Mutations in a minibinder against a Clostridium DUF3785 family protein

The target was a DUF3785 family protein from Clostridium, or possibly one domain of it: MKSFKFKHNDEEFILSEDNLSYMEADEIEGFNIEKVLEILAEAKEKVQFDYEYYADNCEECSNSETVDKKYYRFLEYHFYMFIKEGKYIMSNISNDFENTTYSRLEKNRSIDESYIVSIIVCESCRSFTIEIEQCDM

The starting binder had 70 residues: NEEAAEAFQDGALELLRSIRASLKTEKSKKRLDKYIDRWEVIRDSGLSAEEKVEAIARLLAKAAMQFGHN

In silico complex, binder last:
């Protein structure tokens, strides 16, 4: 089973299909949890999670760190992925991207859509969510 | 200091609103509104001034990734 490990403030976190709570991916061919873990594993030390704050508590455990029970703290990491005709092509953190640019890929029509991918981790129960949002123009 | 941190936070909101005004569709504006909502969460939080600046700086970096093709 593929996994990705990282540390934040001397705590170790493990991402795998076993602790995936929810993933947006249904309409993009070749984009799934296994692909995400592969992308992260290839990127290695470039992947650095930081604190992000949300209005809602963790849906799995309801025990996220909070301030005044209004703001809930998570760990989050973001990257771009690039799509051509509904199929995953590469990510900005992938080795394939090292010798090119978004502008070059767009000009030569190698891609026609891009998404920001967000990996959101609960510090308490260690479940995580993967969200995608289409990049605008 | 706290005064400088608040100025940065306010400037970040102005930038997000400027981006929003430049977007052409309601779907795009709605996507940007998620960033303004997160800005509000951070600003209204009990975080230190330094933590707010750091969180908002990361928020702006993410917005630049999502909308920076304009």
């Amino acid at each position: 089973m593929k996994s990705f490990k990282f540390k934040h403030n001397d705590e170790e976190f493990i991402l795998s299909e076993d602790n995936l709570s929810y993933m947006e991916a249904d309409e993009i061919e070749g984009f799934n949890i296994e692909k995400v873990l592969e992308i992260l594993a290839e990127a290695k030390e470039k992947v650095q999670f930081d604190y992000e704050y949300y209005a809602d508590n963790c849906e799995e455990c309801s025990n996220s760190e909070t301030v005044d029970k209004k703001y809930y703290r998570f760990l989050e990491y973001h990257f771009y992925m690039f799509i051509k005709e509904g199929k995953y092509i590469m990510s900005n953190i992938s080795n394939d991207f090292e010798n090119t640019t978004y502008s070059r890929l767009e000009k030569n029509r190698s891609i026609d859509e891009s998404y920001i991918v967000s990996i959101i981790v609960c510090e308490s129960c260690r479940s995580f969510t993967i969200e995608i949002e289409q990049c605008d123009m | 200091n706290e005064e400088a941190a608040e100025a940065f936070q306010d400037g970040a909101l102005e930038l997000l609103r400027s981006i929003r005004a430049s977007l052409k569709t309601e779907k795009s504006k709605k996507r940007l509104d998620k960033y303004i909502d997160r800005w509000e969460v951070i600003r209204d939080s009990g975080l230190s001034a330094e933590e707010k600046v750091e969180a908002i700086a990361r928020l702006l970096a993410k917005a630049a990734m999502q909308f920076g093709h304009n």

All structures and binding outcomes described here were predicted by computation, not measured.

Variant 1. R31I+A55M+R58M placed hydrophobic side chains in the second and third helices of the starting binder, which had no reliable position on the target. The variant was predicted to bind worse and was dropped. It could not be placed reliably either, so no contacts explained the decline.

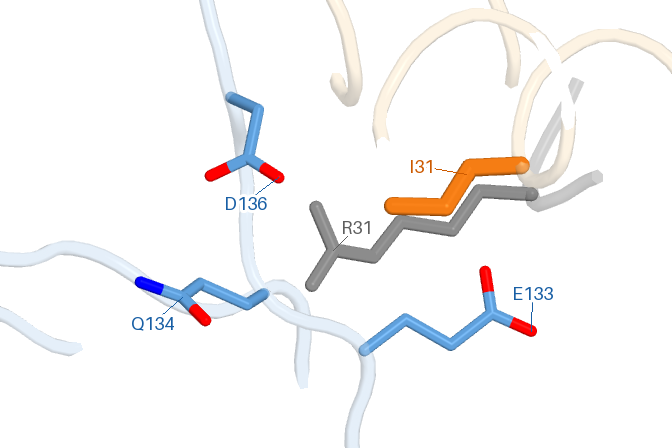
R31I near target Glu133, Gln134 and Asp136, with the old side chain in gray, the new one in orange and target residues in blue. These views use one predicted model apiece and draw its polar contacts as dashes; a bond that most other predictions lack is treated as absent in the text.

Variant 2. M65F exchanged a third-helix methionine, with no assignable contacts, for an aromatic residue. Predicted binding was essentially unchanged. The binder's placement remained uncertain, and the starting design stayed the running best.

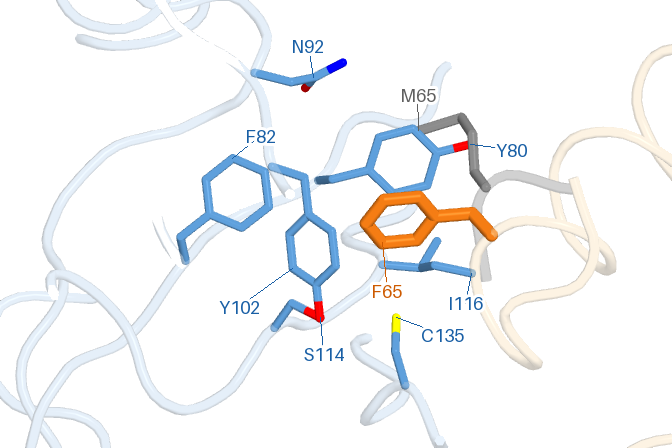
M65F with target residues including Tyr80, Phe82, Tyr102 and Ile116.

Variant 3. S45A removed a hydroxyl from the loop between the binder's second and third helices, where Ser45 had no established partner. The modelled interaction got far stronger, and this became the running best. The binder now took up a definite position, with Ala45 against target Tyr71. A methyl group probably suited the aromatic ring better than a hydroxyl, which is costly to shield from water.

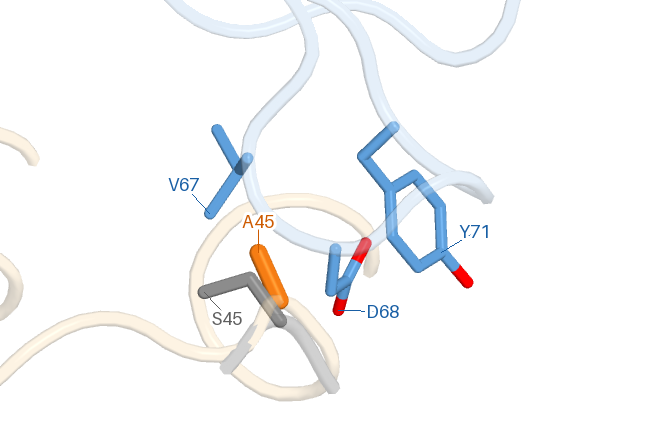
S45A beside target Val67, Asp68 and Tyr71.

Variant 4. A45G deleted the methyl group that rested on target Tyr71. This variant was predicted to bind far more weakly. Gly45 only grazed the ring, and although binder Gly46 and Leu47 gained backbone hydrogen bonds to Tyr71, binder Val41 left target Tyr53 and Tyr54, and binder Arg38 lost its salt bridge to Glu76. Lost packing and a more flexible loop were plausible causes.

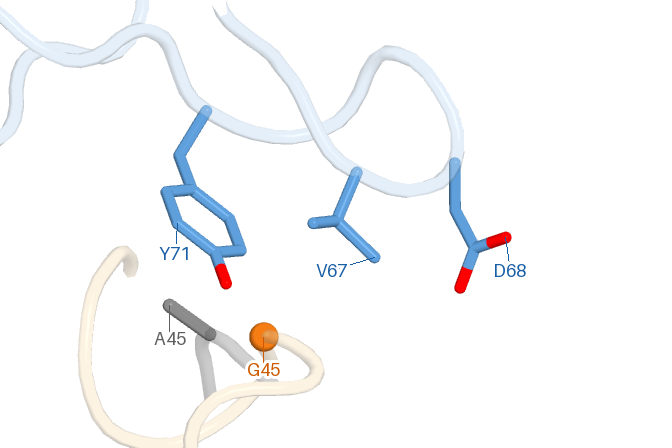
A45G beside target Val67, Asp68 and Tyr71.

Variant 5. A45W replaced the same small contact with target Tyr71 by a bulky indole. The modelled interaction got much weaker, so Ala45 stayed. Trp45 spread over target Tyr53, Thr66, Val67, Tyr71, Tyr72 and Arg73, but binder Gly46, Leu47 and Ala55 lost their respective contacts with Asp68, Val67 and Tyr53. The ring seemed to gain its contacts by displacing its neighbours.

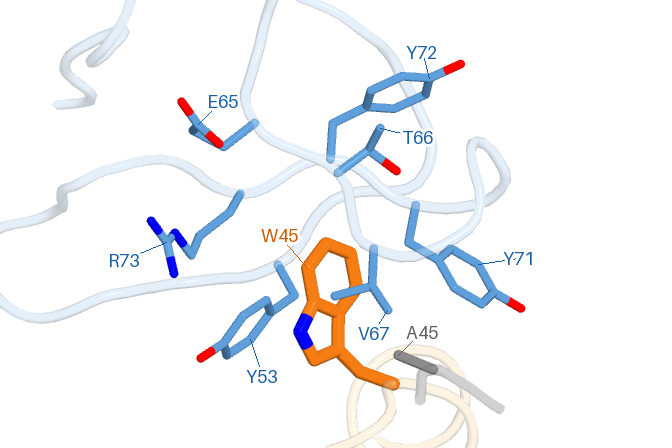
A45W among target residues including Tyr53, Val67, Tyr71 and Arg73.

Variant 6. G46D added an acidic side chain to a binder loop residue whose backbone hydrogen-bonded to target Asp68. Predicted to bind better, the variant became the running best. The backbone now bonded to target Tyr71, while binder Val41, Ile42 and Met65 gained packing against target Ala55, Tyr53 and Ile116, respectively. Some contacts lapsed, including binder Leu47 with Val67. Aspartate may have restricted the loop to a shape that seated the helices better.

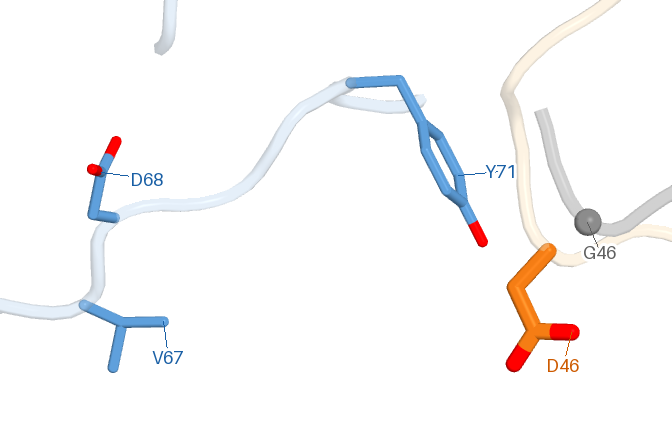
G46D near target Val67, Asp68 and Tyr71.

Variant 7. S28K+E54G+Q66H altered the binder's second and third helices. Ser28 had hydrogen-bonded to target Asp136, Glu54 had no lasting partner, and Gln66 had touched target Ile116 and bonded to the backbone of Gln134 and Asp136. The combination was predicted to bind more tightly and was carried forward. Lys28 bonded to the Asp136 backbone and lay against Met137, while His66 bonded to Glu133 and touched Ile116 and Met137. Target Glu133 also traded binder Arg31 and Lys34 for Tyr35 and Lys62. A better fit around the target's C-terminus was a likely reason, though no single mutation could be credited.

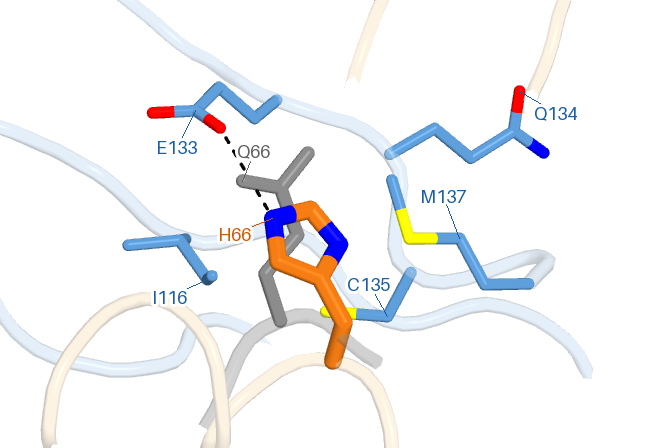
Q66H with target Ile116, Glu133, Gln134, Cys135 and Met137.

Variant 8. V41E introduced a charge into the binder's second helix, where valine nestled among target Tyr53, Tyr54, Ala55 and Tyr71. The variant was predicted to bind far worse and was discarded. No dependable arrangement of the complex remained, probably because this largely aromatic patch could not compensate for burying a carboxylate.

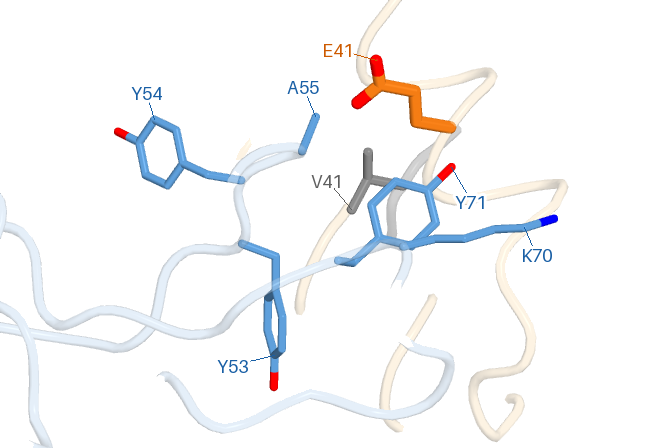
V41E among target Tyr53, Tyr54, Ala55, Lys70 and Tyr71.

Variant 9. N70I changed the binder's C-terminal residue, which only brushed target Tyr80. The modelled interaction got weaker, and Asn70 was retained. Ile70 made a backbone hydrogen bond to Tyr80, but binder Lys28 swapped its backbone bond to Asp136 for a salt bridge and left Met137, and binder Arg38 lost its bond to the Tyr53 backbone. These distant changes may have outweighed the local gain, though their cause was unclear.

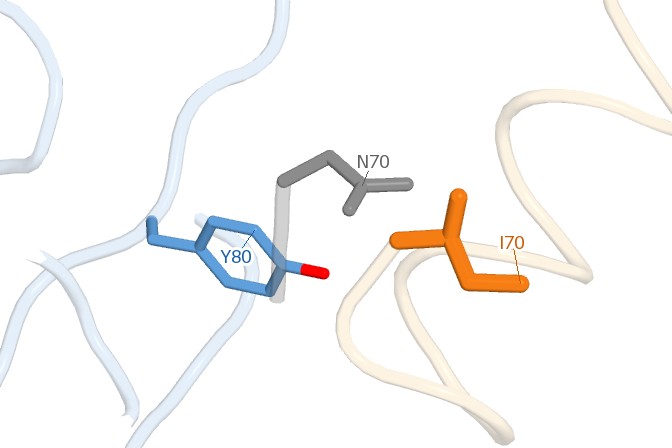
N70I next to target Tyr80.

Variant 10. In R31E+K62R+G68A, the replaced binder residues all had polar contacts. Arg31 formed a salt bridge with target Asp136, and the Gly68 backbone bonded to Tyr80. Lys62, in the third helix, paired with target Glu76 and Glu133, bonded to Ser118 and leaned on His78. Far weaker binding was predicted, and none of the mutations was kept. The binder shifted, leaving Glu31 and Ala68 without stable partners, although Arg62 preserved the salt bridges and the Ser118 bond. Repulsion between Glu31 and target Asp136 was one possible cause, but the mutations' effects could not be separated.

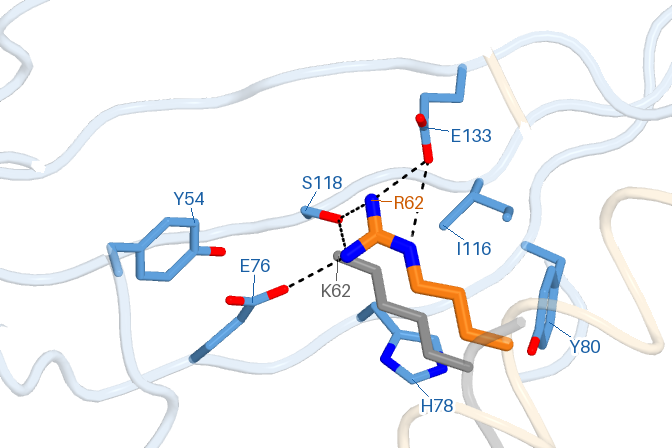
K62R with target residues including Glu76, His78, Ile116, Ser118 and Glu133.

Variant 11. L47R put a long, charged side chain in the binder loop, where leucine lay against target Tyr53. Compared with the running best, it was predicted to bind much worse. The binder no longer had a well-defined placement, suggesting that this part of the tyrosine patch needed a nonpolar partner.

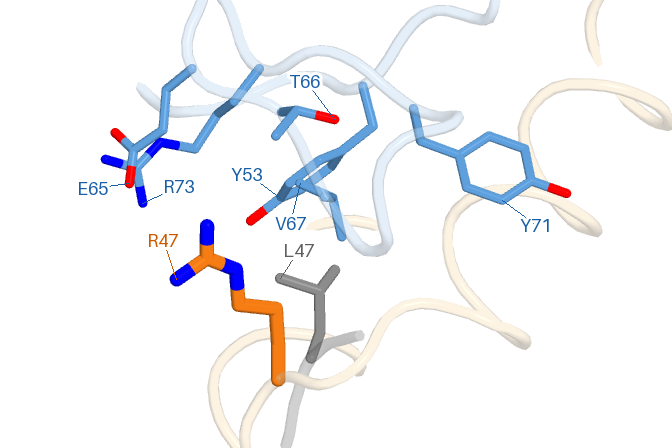
L47R near target residues including Tyr53, Val67, Tyr71 and Arg73.

Variant 12. K62H substituted a shorter, mostly neutral side chain for the lysine that reached target Glu76, His78, Ser118 and Glu133. The variant was predicted to bind more weakly and was set aside. His62 touched and hydrogen-bonded to His78 but formed no salt bridge. Binder Lys34 and Arg38 paired with Glu133 and Glu76 instead, perhaps making up for only part of the missing charge.

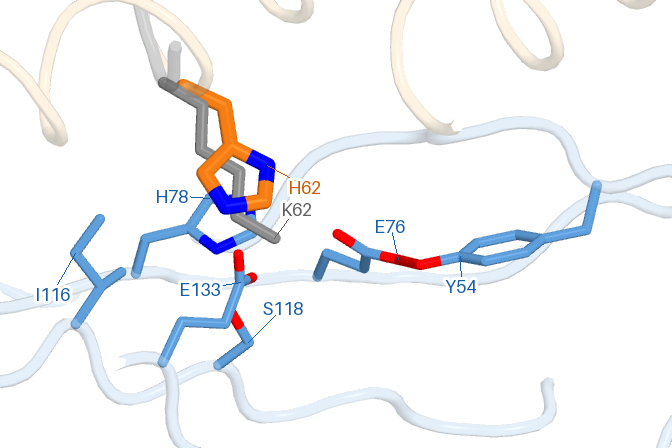
K62H with target residues including Glu76, His78, Ser118 and Glu133.

Variant 13. K62E reversed the charge that paired with target Glu76 and Glu133. Here the modelled interaction got far weaker, and Lys62 stayed. The variant could not be positioned with any certainty, as might be expected if the new carboxylate repelled the target's glutamates.

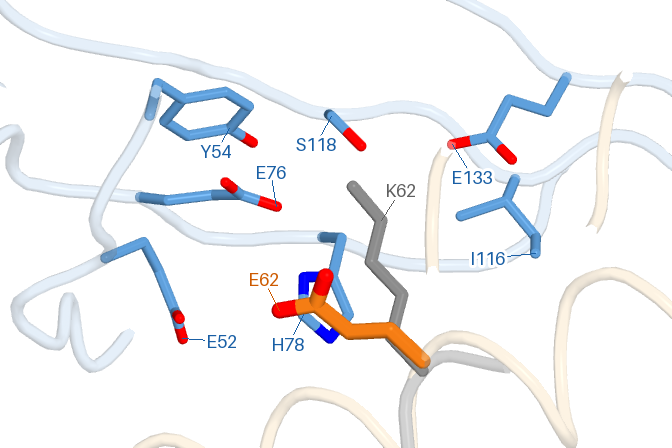
K62E, overlaid on the earlier design's pose, with target residues including Glu76, His78 and Glu133.

Variant 14. D46S gave a small, neutral side chain to the binder loop residue whose backbone bonded to target Tyr71. It was predicted to bind much more weakly and was not kept. No trustworthy binding geometry emerged. The contacts did not explain so large a loss, since serine could offer the same backbone bond; aspartate may have mattered through loop shape or charge.

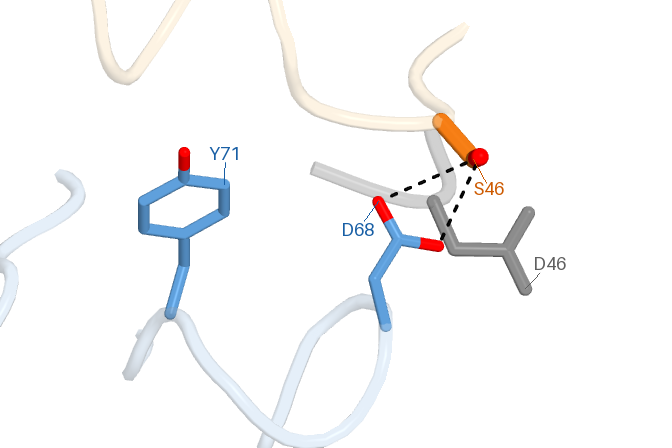
D46S beside target Asp68 and Tyr71.

Variant 15. L32Y+A45F+K62S enlarged the binder residues touching target Met137 and Tyr71, respectively, and shortened the one paired with Glu76 and Glu133. The result was predicted to bind far worse than the running best, and it lacked a clear position on the target. Earlier variants made bulk at 45 and lost charge at 62 plausible causes, while the effect of L32Y remained unknown.

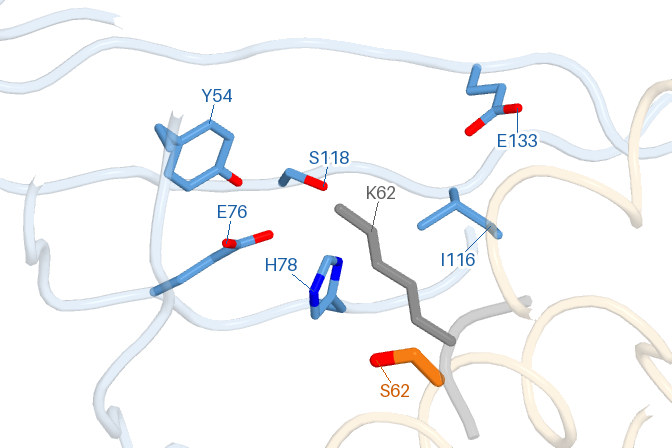
K62S with target residues including Glu76, His78, Ser118 and Glu133.

Variant 16. K28M removed the charge from the second-helix residue that bonded to the backbone of target Asp136 and lay along Asp136 and Met137. The modelled interaction became far weaker, so Lys28 remained. Met28 touched only Asp136, binder His66 and Phe67 also left Met137, and binder Lys62 lost its salt bridge to Glu133. A hydrogen bond from position 28, which both serine and lysine had supplied, probably helped hold the target's tail in place.

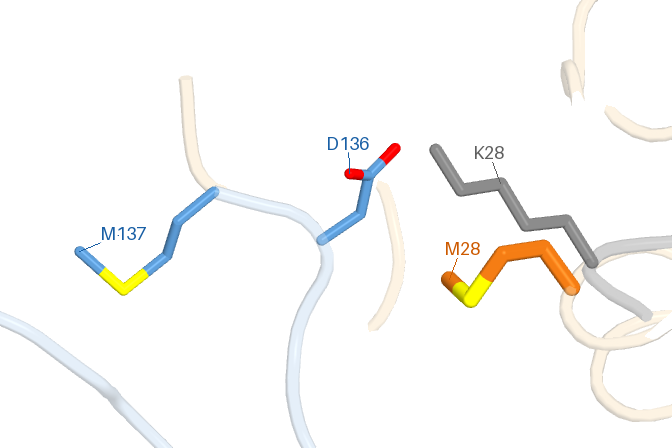
K28M beside target Asp136 and Met137.

The best design overall was variant 7, which carried S28K+S45A+G46D+E54G+Q66H and was predicted to bind far better than the start, with a confidently modelled interface: NEEAAEAFQDGALELLRSIRASLKTEKKKKRLDKYIDRWEVIRDADLSAEEKVGAIARLLAKAAMHFGHN

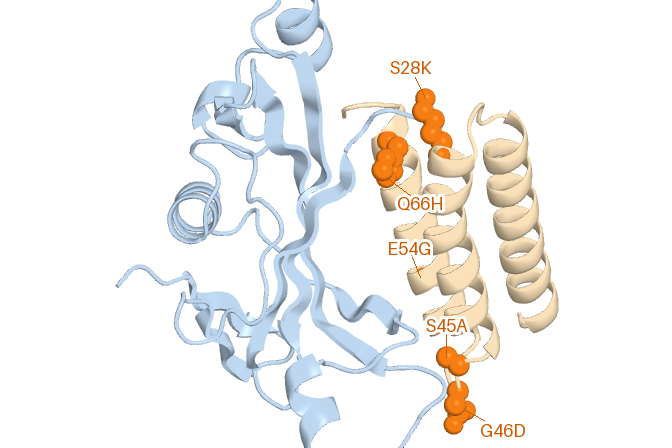
The whole final complex, with the target in pale blue, the binder in pale orange and side chains that differ from the start as orange spheres.

The predictions favored compact nonpolar side chains at binder positions 41, 42, 45, 47 and 55, covering the target's patch of Tyr53, Tyr54 and Tyr71. Alanine was the best residue tried at 45, and aspartate at 46. Across the target's strands, they favored positive charge: binder Lys62 paired with Glu76 and Glu133, and binder Arg38 and Arg58 with Glu52. Nearby, binder Met65 covered target His78, Phe79, Tyr80 and Ile116. At the target's C-terminal end, the favored design offered polar partners, His66 and Tyr35 for Glu133 and Lys28 and Arg31 for Asp136, while binder Leu23, Leu32 and Phe67 surrounded Met137. Several of these positions were never varied alone, so their roles rested on modelled contacts.

The predictions argued against glutamate at binder position 41, arginine at 47, glycine or a large ring at 45, serine at 45 or 46, loss of positive charge at 62, and hydrophobic replacements at 28 or 70. New contacts at a mutated residue were not enough when established ones were lost elsewhere.